Client: How does a nanobody grip a helical surface where charged and polar side chains sit among small hydrophobic patches? My target is a signal recognition particle sequence from Hyphomicrobiales.

Target: MKGILTAIAVFGFCTAAQASDVKSSQLANRLGSVLASEEACGLTYDQGAIEKFISANVAADDMSFPSMLDVMTNGNRVSLERMSPSQKTAHCTQVRRVAKSYKFVN

Starting nanobody: EVQLVESGGGVVQPGGSLRLSCAASGFTVGDNYMYWYRQAAGIERELIARIDPKGNTKYVDSVKGRFTISRDNSENTMYLQMNSLRAEDTGLYYCAKIVILGPGVFELIWGQGTLVTVSS

Co-folded model of the target and the binder:
């Protein structure tokens, strides 16, 4: 019916700022998990590739992202210590695939 | 049981100073990443400072040079020394800690906050 036009207005007004925060927070969590796993999974990341990834995916004026990333990296680092050996193997297998996709490793 | 209790907030004139305290129980402050957040009215909480287990600190640009995070492990307490306060520093101040819920799962916990009002 005609509800799409009304929903678009509501989405644009109500969710624009909140959607931006959720998107940035989700990226900080994913990147934080990958960064926290570098040492734990025996990887060595290309620092320039990390800079390129952030430049391509984070808005230049998002001054909250570095702080969120710090929290997410530290939280993931300490929580990885709770993994069993099998959970760590599964985790590191996926991290290697993600890190390669991000160009952090060859 | 993990608890965080903030104190030391109050009303202060621009240019003034305050020292906030975060008394911790149920864990050791010195073994943890510890954070200060603030929340102004109508705005989401903003991380402003962090101290890691090694004692290394980080600050957001808006407070660098004015705020100093520290801790006293014998009192199991973290501090935020706030100097050269400005009106925009007004808000609720929270200390926070990462809590591990499971493998690869965590969240932040915080206390009730302490109010800082900078007004002439």
């Amino acid at each position: 019916m005609k509800g799409i036009l009304t929903a678009i207005a509501v989405f644009g007004f109500c969710t624009a700022a909140q959607a931006s925060d959720v998107k940035s927070s989700q990226l900080a969590n994913r990147l934080g998990s990958v960064l926290a796993s570098e040492e734990a999974c025996g990887l060595t990341y290309d620092q320039g590739a990390i800079e390129k990834f952030i430049s391509a995916n984070v808005a230049a004026d998002d001054m909250s992202f570095p702080s969120m990333l710090d929290v997410m990296t530290n939280g993931n680092r300490v929580s990885l210590e709770r993994m069993s050996p099998s959970q760590k193997t599964a985790h590191c297998t996926q991290v290697r695939r993600v890190a390669k996709s991000y160009k952090f490793v060859n | 049981e993990v608890q965080l209790v903030e104190s030391g907030g109050g009303v202060v004139q621009p240019g003034g100073s305050l020292r906030l305290s975060c008394a911790a129980s149920g864990f050791t402050v010195g073994d943890n990443y510890m954070y200060w957040y603030r929340q102004a009215a109508g705005i989401e909480r903003e991380l402003i400072a962090r101290i890691d287990p090694k004692g290394n600190t980080k600050y957001v640009d808006s407070v660098k040079g004015r705020f100093t995070i520290s801790r006293d492990n014998s009192e199991n307490t973290m501090y935020l020394q706030m100097n050269s306060l400005r009106a925009e520093d007004t808000g609720l101040y929270y200390c926070a800690k990462i809590v591990i819920l499971g493998p690869g799962v965590f969240e932040l916990i915080w206390g009730q906050g302490t109010l800082v009002t900078v007004s002439s």

Consultant: It must pair the polar groups it buries while fitting the nonpolar ones, here mainly between target S67 and Q87. All structures and rankings are computed predictions, not measurements. Numbering runs sequentially along each chain, not by an antibody scheme, and every mutation is in the binder.

Client: What do I100V and L101I do in CDR3?

Consultant: They rank far higher and are carried forward. V100 keeps isoleucine's contacts with target V78, S79 and R82 and adds a backbone hydrogen bond to that arginine, which I101 now grazes. The smaller valine may let the loop settle better, but neither mutation is tested alone.

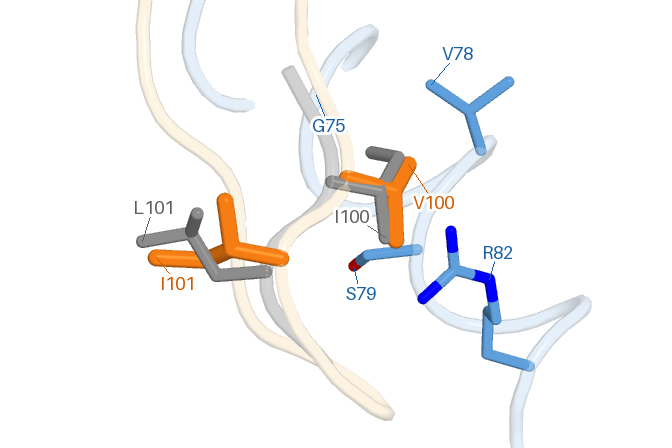
I100V and L101I near target V78, S79 and R82, with old side chains gray, new ones orange and target residues blue. These views use one predicted model apiece and draw its polar contacts as dashes; the text counts only contacts that most of the models share.

Client: And adding R50W, G102N, P103N and V105T?

Consultant: That trial ranks far lower and is dropped. In CDR2, tryptophan lies against target D70 but cannot replace arginine's salt bridge. N103 loses proline's contacts with target R82, M83 and Q87, the pose shifts, and binder G104 loses its backbone bond to target S79.

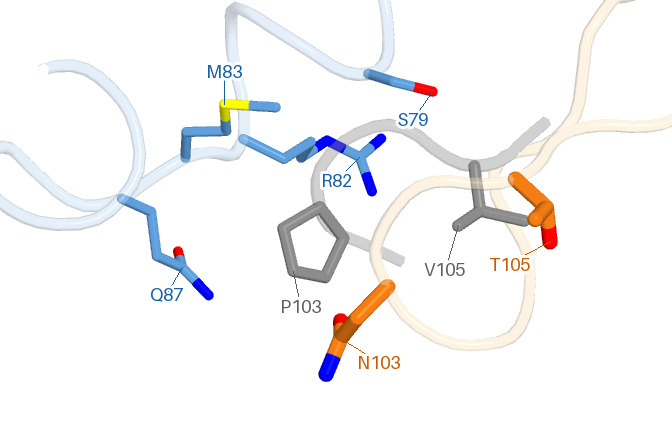
P103N and V105T beside target S79, R82, M83 and Q87.

Client: What about V100I, I101L, G104L and V105D?

Consultant: The design ranks lower. L104 reaches target N76, L80, M83 and H91, while binder P103 loses target Q87. The set also undoes the first trial, so leucine itself may not be at fault.

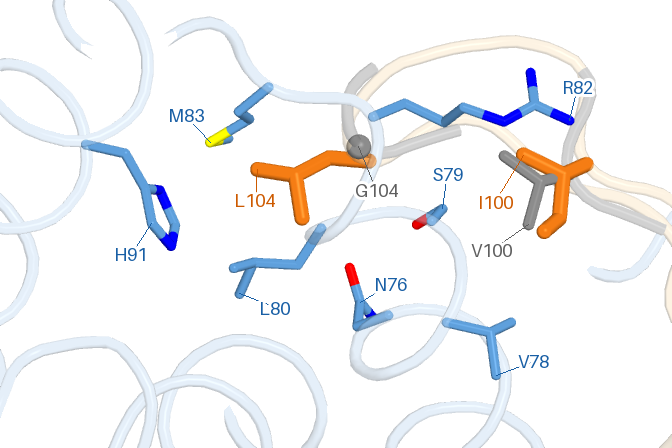
G104L and V100I among target N76, S79, L80, R82, M83 and H91.

Client: How does P103Q fare alone?

Consultant: It ranks lower. Glutamine keeps target M83 but gives up target R82 and Q87, and binder G104 bonds differently to target S79. Proline's rigid ring probably both fits this patch and shapes the loop.

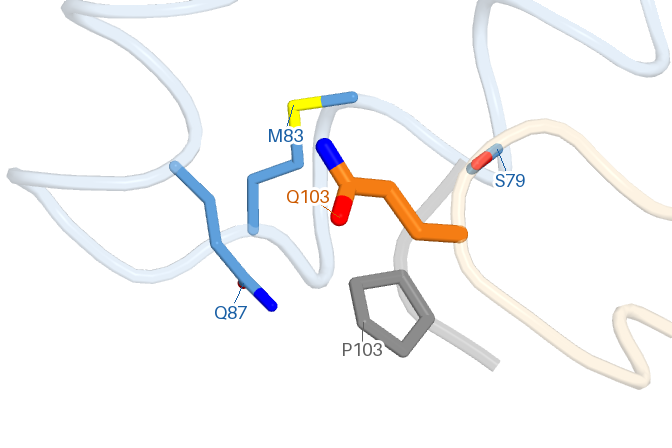
P103Q near target S79, M83 and Q87, with the old binder overlaid on the new pose.

Client: And Y33R, in CDR1?

Consultant: This also ranks lower. Tyrosine rests against target N74 and V78 and hydrogen-bonds to target R77. Arginine engages target D70 and N74, but the pose shifts, costing binder Y35 its hydrogen bond and binder K58 its salt bridge. Another cation may simply compete for the same carboxylate.

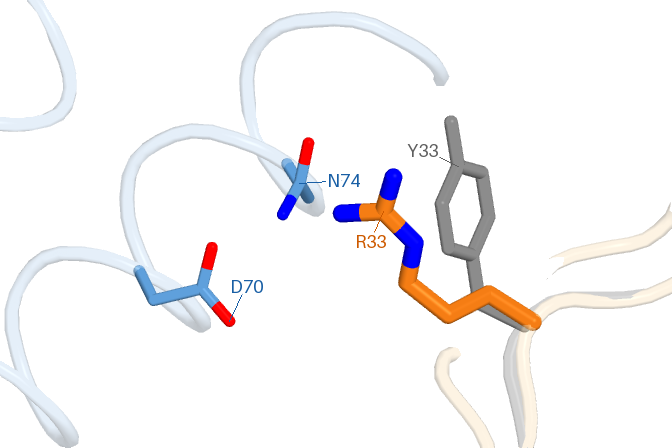
Y33R near target D70 and N74, with the old binder overlaid on the new pose.

Client: What comes of R50Y, K58F, I98S and V100L?

Consultant: They rank far lower. No reliable placement emerges, so the new contacts are unknown. Plausible costs are removing both cations paired with target D70 and shrinking binder I98, which covered target N74 and G75.

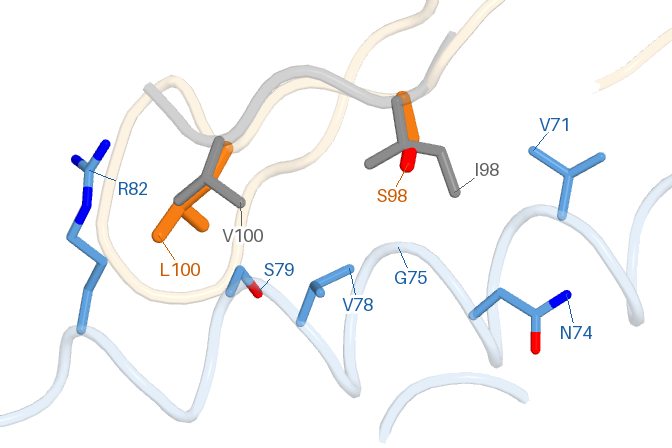
I98S and V100L overlaid on the earlier pose, near target N74, G75, V78 and S79.

Client: What does K58Y do in CDR2?

Consultant: It ranks higher, giving the best design so far. Tyrosine trades a salt bridge for contact with target S67 and D70 and a hydrogen bond to that serine's backbone. Binder Y35 gains a hydrogen bond to target D70. With binder R50 still present, one positive partner seems enough for this acid.

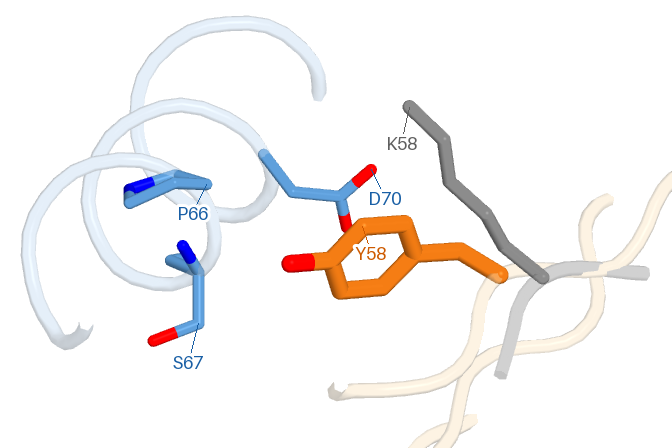
K58Y beside target P66, S67 and D70.

Client: From there, what about Y35K, R50H, V100Q and P103Y?

Consultant: The result ranks far lower. K35 takes over the salt bridge to target D70 from position 50, but the binder moves. Q100 and Y103 leave the target patch between V78 and Q87, which appears to suit compact nonpolar side chains.

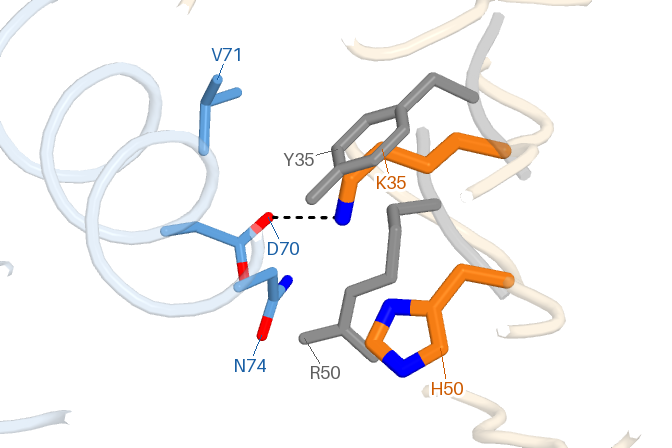
Y35K and R50H near target D70, V71 and N74.

Client: And R50Y with I98T?

Consultant: Together they rank far lower. Target D70 loses its salt bridge and its hydrogen bond from binder Y35, and binder Y58 leaves target S67. In CDR3, threonine only skims target V71 and G75. Glycine leaves a hollow on a helix, which isoleucine probably fills better, though the two effects cannot be separated.

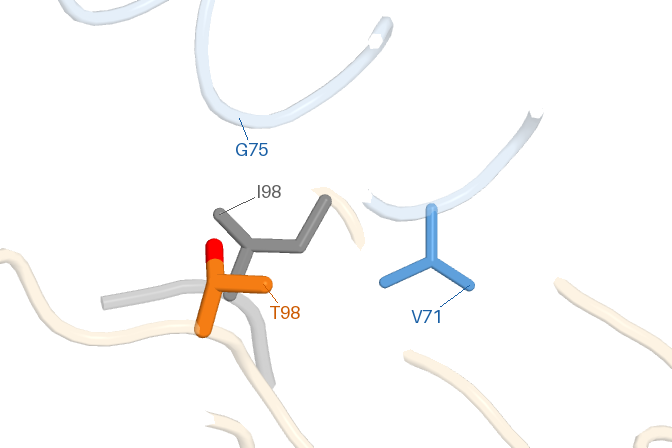
I98T near target V71 and G75, with the old binder overlaid on the new pose.

Client: How about Y58K, V100I, I101L and V105I?

Consultant: That combination ranks far lower. It is the starting sequence plus V105I. Lysine regains its salt bridge to target D70, but the pose shifts and binder Y35 loses its bond to that acid. The mutated CDR3 positions show unchanged contacts, which explain little of the drop.

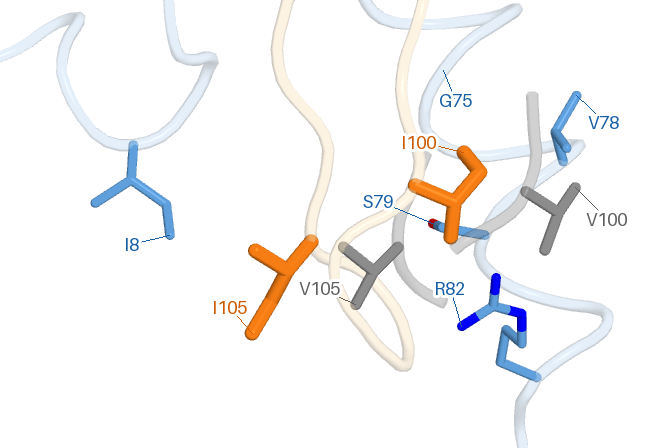
V100I and V105I with target V78, S79 and R82.

Client: What does V105N do by itself?

Consultant: The ranking stays about level, so it is not kept. Valine only brushes target S79, whereas asparagine makes a backbone hydrogen bond to it. A new bond may merely replace one with water.

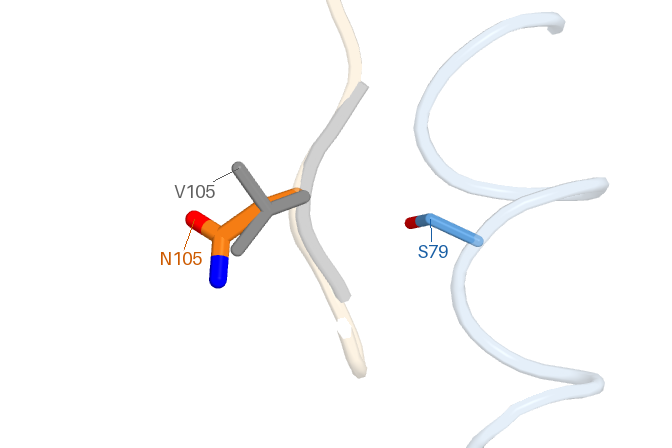
V105N beside target S79.

Client: And Y33D, V100E, P103L and G104R?

Consultant: They rank far lower, with no dependable pose. Acids replace both side chains that covered target V78, and arginine replaces the glycine paired with target S79's backbone. Burying charge there is probably costly, but no single mutation can be blamed.

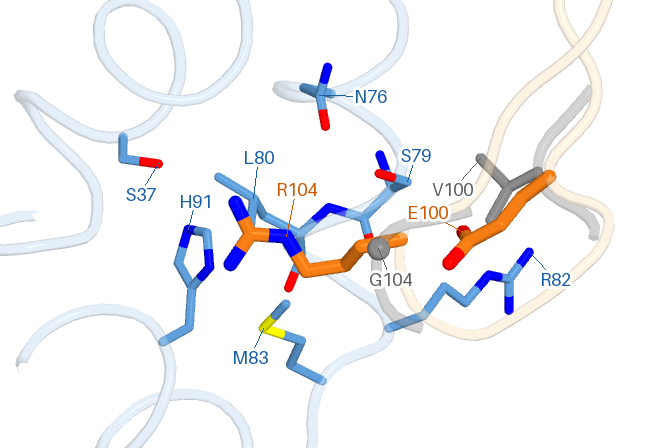
G104R and V100E overlaid on the earlier pose, near target S79, L80, R82 and M83.

Client: What happens with Y35W, Y58R, P103N and F106T?

Consultant: This set ranks far lower, and its placement is uncertain. It removes the binder Y35 hydroxyl that served target D70 and N74, the proline, and the binder F106 ring that lay across target M72, G75 and N76. Any of these losses, or that of binder Y58, could matter.

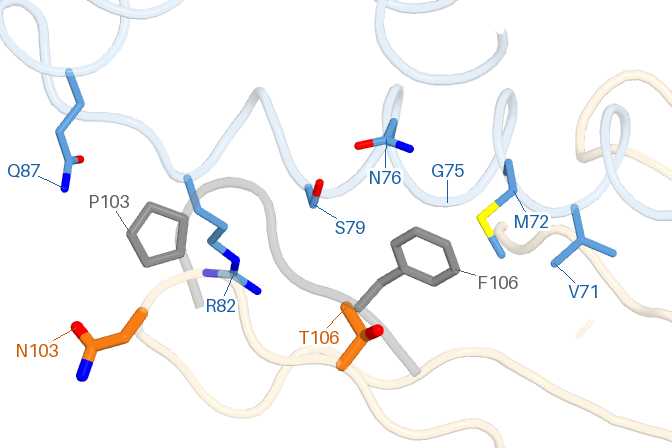
F106T and P103N overlaid on the earlier pose, near target M72, G75, N76, R82 and Q87.

Client: And just Y58Q and F106Q?

Consultant: Again the design ranks far lower, without a trustworthy pose. Flexible, polar glutamines presumably cannot cover the helix as flat aromatic rings do.

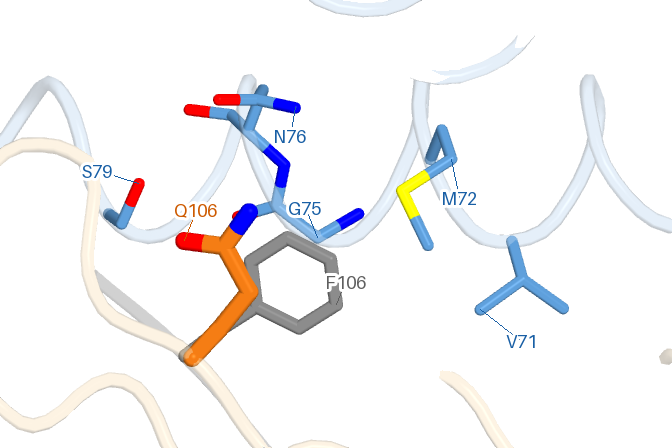
F106Q overlaid on the earlier pose, near target M72, G75 and N76.

Client: What about V29S, D31N, K54G and V105N?

Consultant: These rank higher and become part of the best design so far. Binder positions 29 and 31 in CDR1 and 54 in CDR2 make no lasting target contact before or after. N105 makes its backbone bond to target S79, though alone it left the ranking level. The pose shifts, bringing binder R50 against target D70 and binder L108 against target V71, while binder Y58 loses its contacts. The benefit may be indirect, as the contacts do not fully explain it.

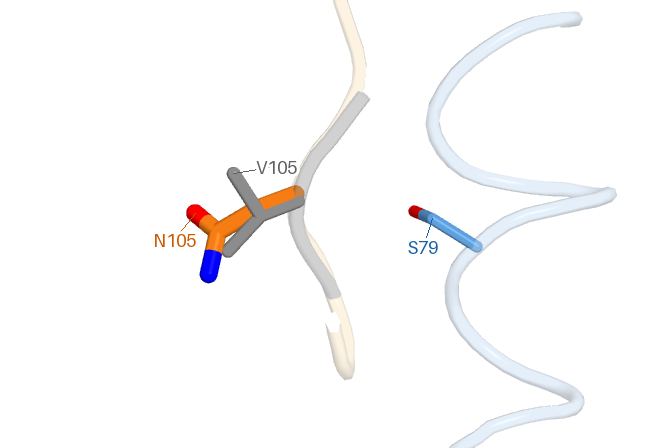
V105N next to target S79.

Client: And R50F on that design?

Consultant: It ranks lower. Phenylalanine only grazes target D70 and N74, and the acid loses both its salt bridge and its hydrogen bond from binder Y35. This single mutation supports the inference that position 50 needs arginine's charge and reach.

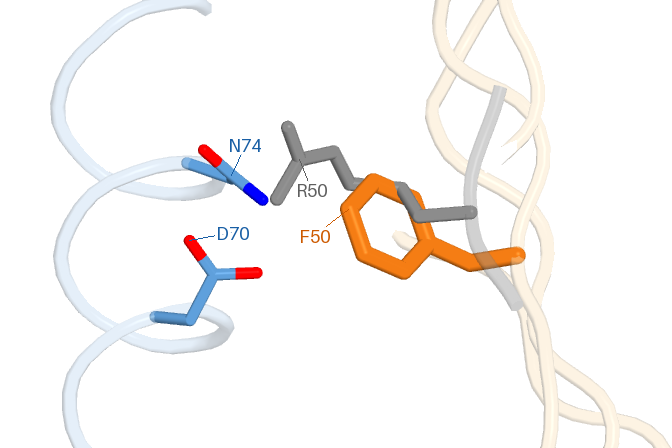
R50F beside target D70 and N74.

Client: Which design ranks highest overall?

Consultant: The one carrying V29S, D31N, K54G, K58Y, I100V, L101I and V105N. It ranks far higher than the start, with a confidently predicted interface.

Final nanobody: EVQLVESGGGVVQPGGSLRLSCAASGFTSGNNYMYWYRQAAGIERELIARIDPGGNTYYVDSVKGRFTISRDNSENTMYLQMNSLRAEDTGLYYCAKIVVIGPGNFELIWGQGTLVTVSS

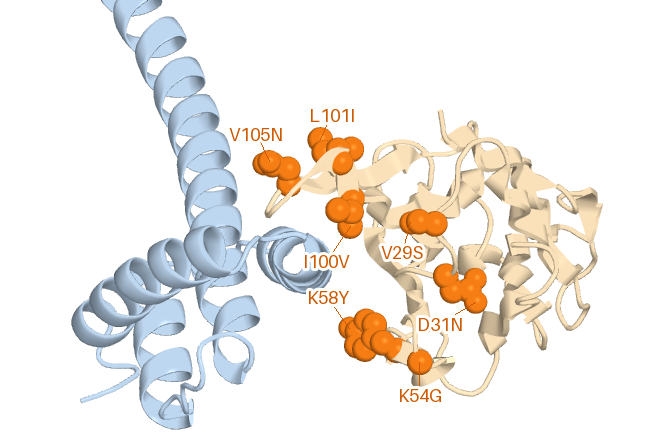
The whole final complex, with the target pale blue, the binder pale orange and side chains that differ from the start as orange spheres.

Client: So what does this target want from a binder?

Consultant: The predictions favor meeting target D70 with one arginine, binder R50, supported by binder Y35, which also bonds to target N74. They favor tyrosine over lysine at binder position 58, although its contacts do not persist.

Along the helix they favor rings and nonpolar side chains: binder Y33 on target N74 and V78, binder I98 and F106 around target G75, and binder L47 and L108 on target S67 and V71, respectively. Near target R82 they favor compact binder V100 and P103, with binder G104 and N105 making backbone bonds to target S79.

Single mutations support binder Y33, R50, Y58 and P103, while the other preferences rest on contacts or grouped changes. The predictions argue against aromatics at position 50, extra cations around target D70, and polar or charged replacements for the nonpolar CDR3 contacts.